Student: The target is a GNAT family acetyltransferase from Bacillota: MIDITRLSSHYITRFLDESDVDKILEVCQQNTLFYEYTEARPTSEQIQDDMKLTPLGIDLSAKHFFGFFADQDLVAVMDLIDGYPKPEIAYIGFFMVNQAYQGKQIGTTIIDEVVAYLRTIGKTVVRLAIDKGNPQSTHFWKKNGFEIISEADVNGWTKLVAERLLASR

The starting nanobody, numbered sequentially along its chain, is: QVQLVESGGGLVQPGGSLRLSCAASGSLFSDKTVGWYRQAPGEQRESVASMTPAGITNYADSVKGRFTISRDNAKNTVALQMNSLKPEDTAVYYCHAVWWAGRRGYDYWGQGTQVTVSS

This is the structural model for those sequences.
């Protein structure tokens, strides 16, 4: 069971809910490059959906939609699903660092600490999807030890499945 | 591009059996929730059986105990064994898969195969 308070030594972590939508929207709207490579739109409606949607057959209790905070500042947003597609896998559905905090190794620091915790609770793989053609996200995830293992075309957009193995650190 | 192709449909007498198969190309079933839907004329499409990547199954009440979903990840196929067939099972049966990528699920559908239960 994932305890989000154990995911960072640098930031306060807390679940995000409907009262946080405006803060999340500000972070999303500033990252215009992300939205050039995906069908997603930075709207309040999509953010509200993102908080509730899970893979079919995955209970909402396995979904952790939370923020990393420095005082009142939302530094990053993460959607983390426990046990998808298999129990030993943690799935990152979304990760976005506030533009004001980009370029300072903050994203890498967050991912390193998240991965370190996930290993302590028995996860052996972290999986996610990258929007093909996005140079920022591709560079970031490869730099952070993720390898592309497959791809599929979805409605004219290509998604790359990437994984980081935890057991061989 | 992902393609799902069903086979094994046909005409069968009440009480008979059929085995439907679905083969996928362009993507793997192993990381998807897979299933079978059916649609009779004038009806809405309904879920018959599903299986998650972890192997958890769900069945419509009307088919429990008679139908069994299975998958073979090595052959990238999904099957539906249908026993004790009844006239009300007559429908077009569709292979279905849901691939979750990032924050959304994406549906893939086969073209359908006709199952007719009639004396």
């Amino acid at each position: 069971m994932i305890d989000i308070t154990r995911l960072s030594s640098h930031y306060i972590t807390r679940f995000l809910d409907e009262s946080d939508v405006d803060k999340i929207l500000e972070v999303c709207q500033q990252n215009t490059l992300f939205y050039e490579y995906t069908e997603a739109r930075p709207t309040s409606e999509q953010i509200q959906d993102d908080m509730k949607l899970t893979p079919l057959g995955i209970d909402l209790s396995a979904k952790h939609f939370f923020g990393f905070f420095a005082d009142q500042d939302l530094v990053a947003v993460m959607d983390l699903i426990d046990g998808y597609p298999k129990p030993e896998i943690a799935y990152i559905g979304f990760f976005m660092v506030n533009q004001a905090y980009q370029g300072k190794q903050i994203g890498t620091t967050i991912i390193d600490e998240v991965v370190a915790y996930l290993r302590t609770i028995g996860k052996t793989v972290v999986r996610l999807a990258i929007d093909k053609g996005n140079p920022q996200s591709t560079h970031f995830w490869k730099k952070n030890g993720f390898e592309i293992i497959s791809e599929a075309d979805v409605n004219g957009w290509t998604k790359l499945v990437a994984e980081r193995l935890l057991a061989s650190r | 591009q992902v393609q799902l192709v069903e086979s094994g449909g046909g005409l069968v007498q009440p009480g008979g059996s059929l085995r439907l198969s679905c083969a996928a190309s362009g993507s793997l079933f192993s990381d998807k929730t897979v299933g079978w839907y059916r649609q009779a004329p004038g009806e809405q499409r309904e879920s018959v059986a599903s299986m998650t990547p972890a192997g958890i199954t769900n069945y419509a009440d009307s088919v429990k105990g008679r139908f069994t979903i299975s998958r073979d990840n090595a052959k990238n196929t999904v099957a539906l064994q249908m026993n004790s067939l009844k006239p009300e099972d007559t429908a077009v049966y569709y292979c279905h898969a849901v691939w979750w990528a990032g924050r959304r699920g994406y549906d893939y559908w086969g073209q359908g195969t006709q199952v007719t239960v009639s004396s």

Tutor: All structures and binding changes here are computed predictions, not laboratory measurements.

Student: The first variant combines W99V, W100T and R104D in CDR3. W99 touches target A152, V154 and K159; W100 touches target L53, T54, P55, Y84 and Y91; R104 pairs with target D50. How does predicted affinity change?

Tutor: It falls sharply, and no reliable pose emerges. Shrinking two aromatics and reversing a charge could all contribute, but their effects cannot be separated.

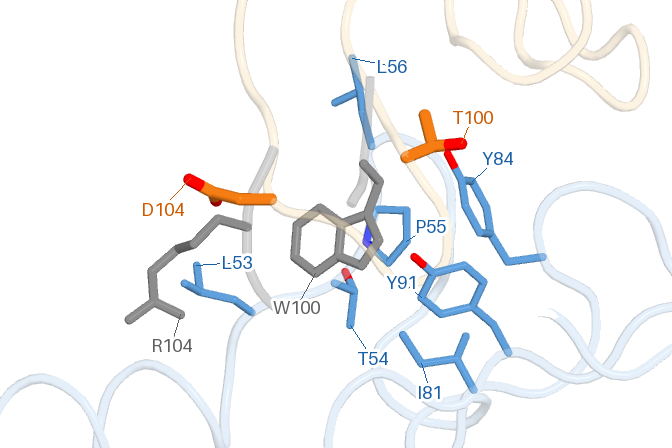
W100T and R104D overlaid on the starting pose near target L53, Y84 and Y91, with old side chains gray, new ones orange and target residues blue. The close-ups each come from a single predicted structure, whose polar contacts are dashed; the text counts only contacts that most of the models share.

Student: Binder S27 grazes target A152, D31 forms a salt bridge with target R127, and Y106 contacts target E39 and V154. Do S27Y, D31E and Y106V together strengthen or weaken the complex?

Tutor: They greatly weaken the predicted complex, leaving its arrangement uncertain. Disturbed charge pairing or lost tyrosine contacts might be responsible.

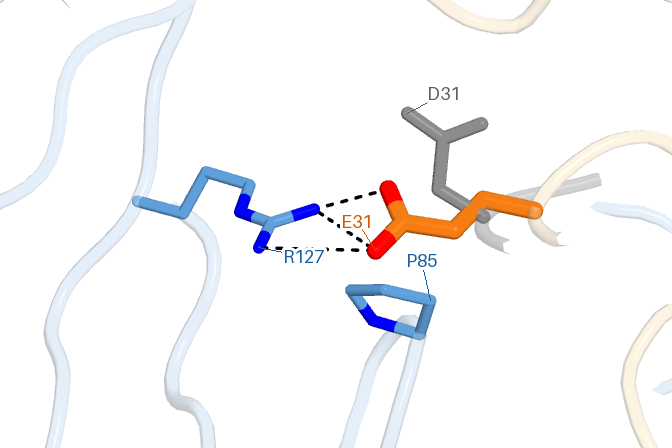
D31E beside target P85 and R127.

Student: K32 in CDR1 has no consistent target contact. Would K32Y leave the nanobody worse at binding the target, or better?

Tutor: Better, the predictions say, so this becomes the working design. Y32 also lacks a consistent contact, although binder T52 now touches target G57. The effect may be indirect, through loop shape.

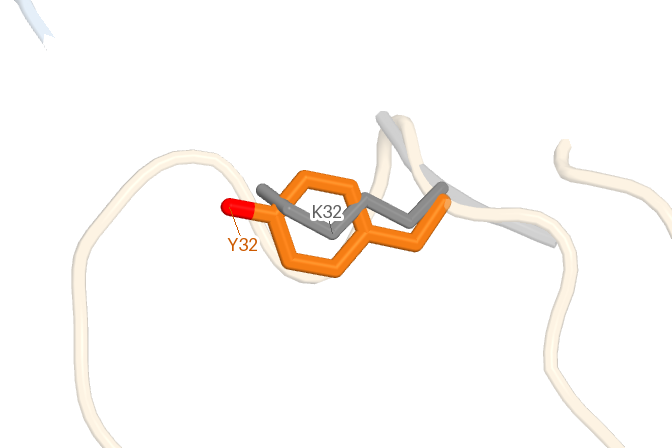
K32Y, with no target residue close enough to show.

Student: Binder A101 rests against target K159. Does the A101G variant hold on as well?

Tutor: No, it is predicted to hold on less well. G101 gains a backbone hydrogen bond to target Y91, but binder G102 loses its own, and W100's contacts shift. Removing the methyl group may loosen the loop.

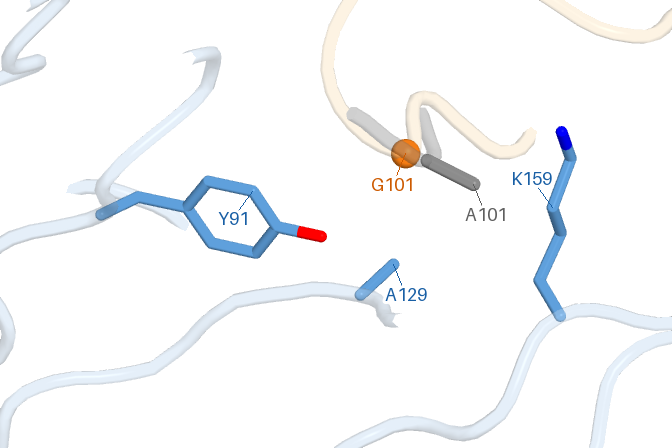
A101G near target Y91, A129 and K159.

Student: What happens to predicted affinity with G102L, replacing the glycine whose backbone bonds to target Y91?

Tutor: It falls. Leucine reaches target A129 and K159, but that hydrogen bond disappears, as does binder W100's packing against Y91. The added bulk probably displaces the loop.

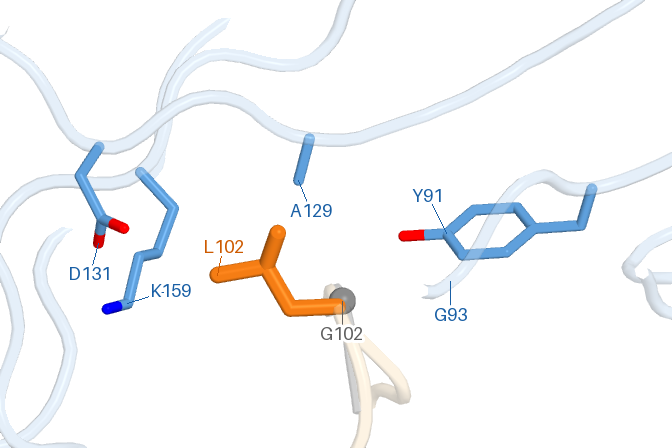
G102L near target Y91, A129 and K159.

Student: Binder W99 lies against target A152, V154 and K159. Does W99A strengthen or weaken the complex?

Tutor: It weakens the modelled complex greatly. Alanine keeps no steady contact, suggesting that this largely nonpolar strand surface needs a big side chain to cover it.

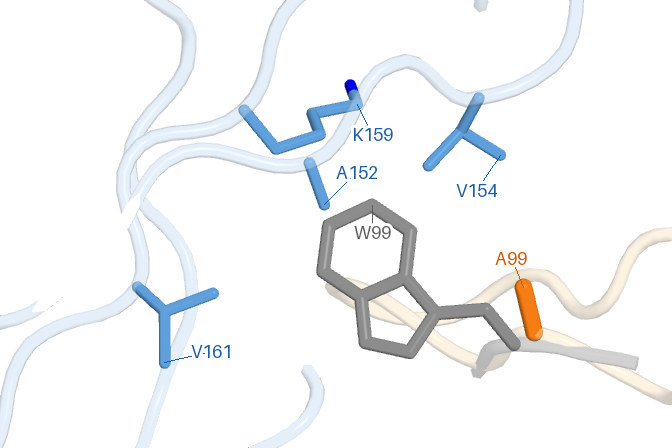
W99A facing target A152, V154, K159 and V161.

Student: Besides those W99 contacts, binder A101 touches target K159, while R103 pairs with target D50 and touches F94. Would W99F, A101G and R103L together give a poorer binder or a better one?

Tutor: Predicted binding is better, and all three enter the working design. F99 keeps the tryptophan's partners and adds target V161, while G101 only brushes the target. L103 trades the salt bridge for packing against target D50, D79, G93 and F94. Binder D31 and Y32 gain hydrogen bonds, though T33 and T52 lose contacts. The loop may fit more snugly, but no single substitution can take the credit, and A101G alone is unfavorable.

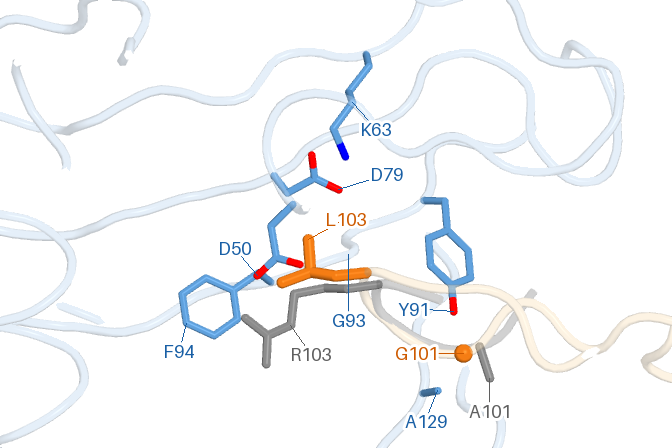
R103L and A101G near target D50, D79, Y91 and F94.

Student: Binder I56 now touches target K86, R104 hydrogen-bonds to target Q46, and Y106 meets target V154. Does a variant with I56S, R104L and Y106W hold on as well?

Tutor: No, its predicted hold is far poorer, with no dependable pose. Lost contacts or crowding by tryptophan are possible causes, but neither is established.

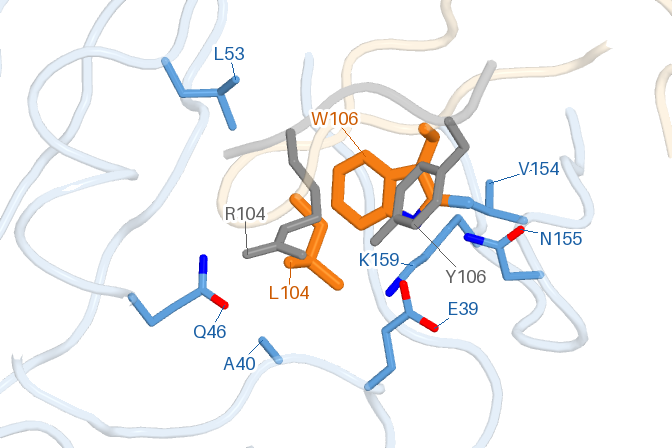
Y106W and R104L near target E39, Q46 and V154.

Student: Y108 in CDR3 hydrogen-bonds to both the backbone and side chain of target N155. How does Y108G change predicted affinity?

Tutor: It drops steeply. Glycine makes no lasting contact, and packing gained elsewhere does not compensate. The tyrosine likely secures this end of CDR3.

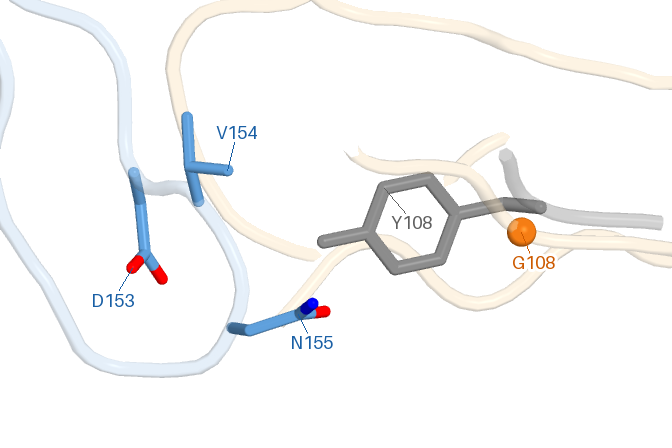
Y108G beside target D153, V154 and N155.

Student: T52 in CDR2 hydrogen-bonds to the backbone of target P85. Does T52W strengthen or weaken the complex?

Tutor: It weakens the predicted complex. Tryptophan bonds to target L56's backbone and touches G57, I58, Y84 and P85, yet the original bond goes, along with binder I56's contact with target K86. A compact polar residue seems to suit this spot better.

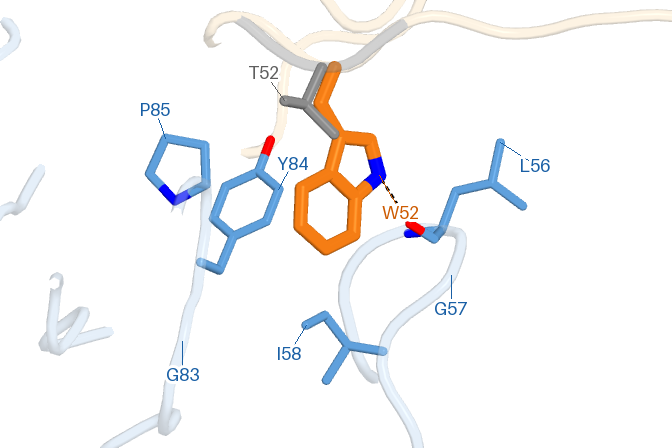
T52W among target L56, G57, I58, Y84 and P85.

Student: Binder A54 touches target P85 and K86, W100 nestles among residues including target P55, Y84 and Y91, and R104 bonds to target Q46. With A54K, W100Q and R104T, would the nanobody be worse at binding its target, or better?

Tutor: Far worse in the predictions, with no trustworthy placement. Losing tryptophan's broad packing is a plausible cause, though this variant does not isolate it.

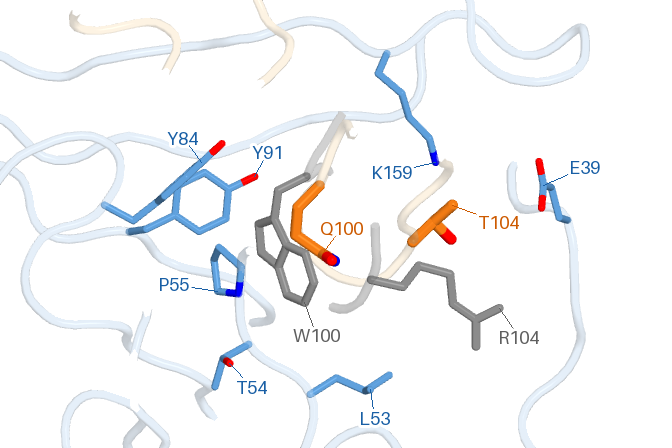
W100Q and R104T overlaid on the working design's pose near target E39, P55, Y84 and Y91.

Student: With A54G alone, trimming the side chain against target P85 and K86, does the binder hold on as well?

Tutor: Yes, it is predicted to hold on even better, and A54G joins the working design. G54 makes a backbone-to-backbone hydrogen bond with target P85, while binder T33 and S50 gain contact with target L56. Glycine may let CDR2 settle closer.

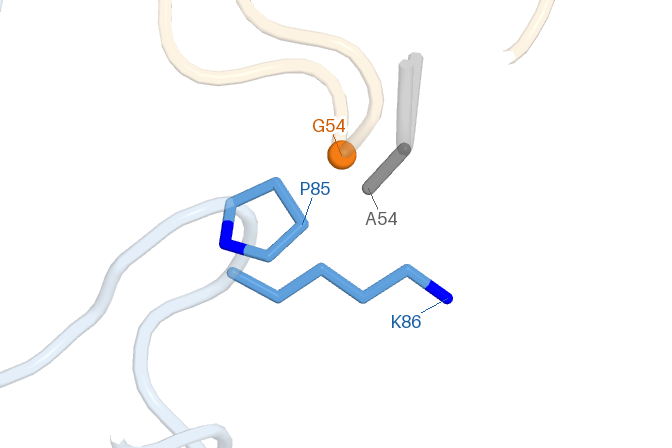
A54G beside target P85 and K86.

Student: Binder T52 now touches target Y84 as well as bonding to P85. What does T52N do to predicted affinity?

Tutor: It holds about steady, so T52 stays. Asparagine keeps the P85 bond, which may be what matters here. Binder G54 loses its bond, while S27 and Y32 gain bonds to target D153's backbone.

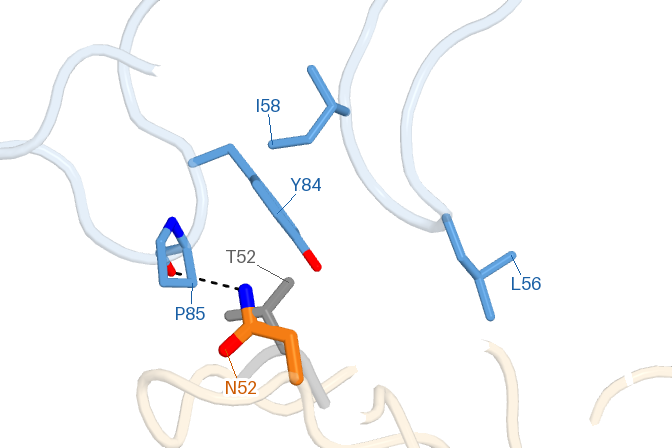
T52N near target L56, Y84 and P85.

Student: Binder Y106 lies against target V154 and K159. Does Y106R strengthen or weaken the complex?

Tutor: It weakens the computed complex severely. Arginine still touches V154 and forms a salt bridge with target E39, but loses K159. The charge pair apparently cannot replace the aromatic ring's packing.

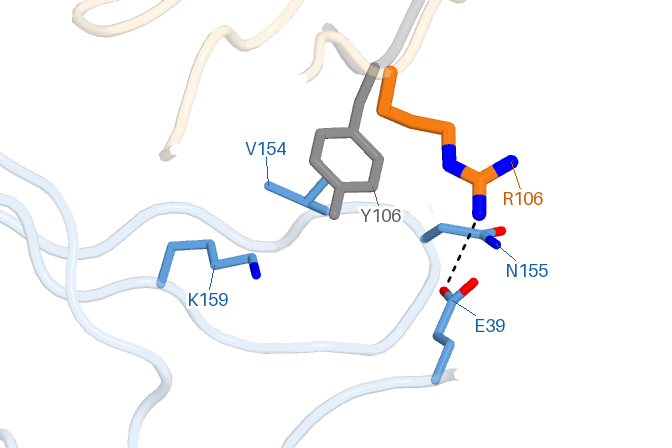
Y106R near target E39, V154 and K159.

Student: Binder L103 contacts target D50, D79, G93 and F94. Does the L103N variant hold on as well?

Tutor: Yes, about as well by prediction, and L103 stays. Asparagine hydrogen-bonds to target D50 and, backbone to backbone, to G93. These bonds may offset the lost packing.

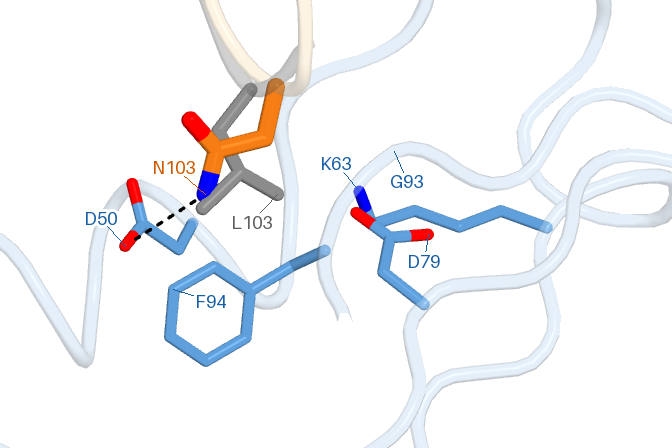
L103N among target D50, D79, G93 and F94.

Student: Which design is best overall?

Tutor: The one carrying K32Y, A54G, W99F, A101G and R103L, with a confidently modelled interface and far better predicted binding than the start: QVQLVESGGGLVQPGGSLRLSCAASGSLFSDYTVGWYRQAPGEQRESVASMTPGGITNYADSVKGRFTISRDNAKNTVALQMNSLKPEDTAVYYCHAVFWGGLRGYDYWGQGTQVTVSS

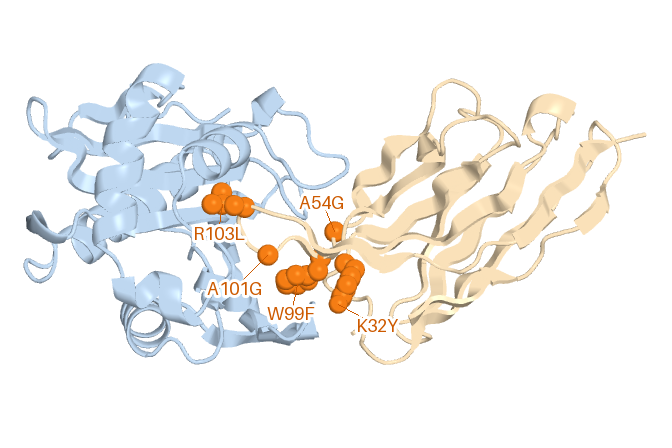
The whole final complex, with the target pale blue, the binder pale orange and side chains differing from the start as orange spheres.

Student: What does this target want from a binder?

Tutor: The predictions favor an aromatic CDR3. The clearest evidence is for a large ring at binder position 99 and tyrosines at 106 and 108, covering the target around V154, N155 and K159. Binder W100 packs broadly around target P55, Y84 and Y91, while D31 and R104 pair with target R127 and E39. These three look worth keeping, though they are only replaced in combinations.

In CDR2, the predictions favor small residues that bond to target P85's backbone: threonine or asparagine at 52, and glycine at 54. Elsewhere in the binder, tyrosine is preferred to lysine at 32, and 103 accepts leucine or asparagine. The predictions disfavor bulk at 52 or 102, stripping the rings from 99 or 108, and trading Y106 for arginine, even when new contacts appear.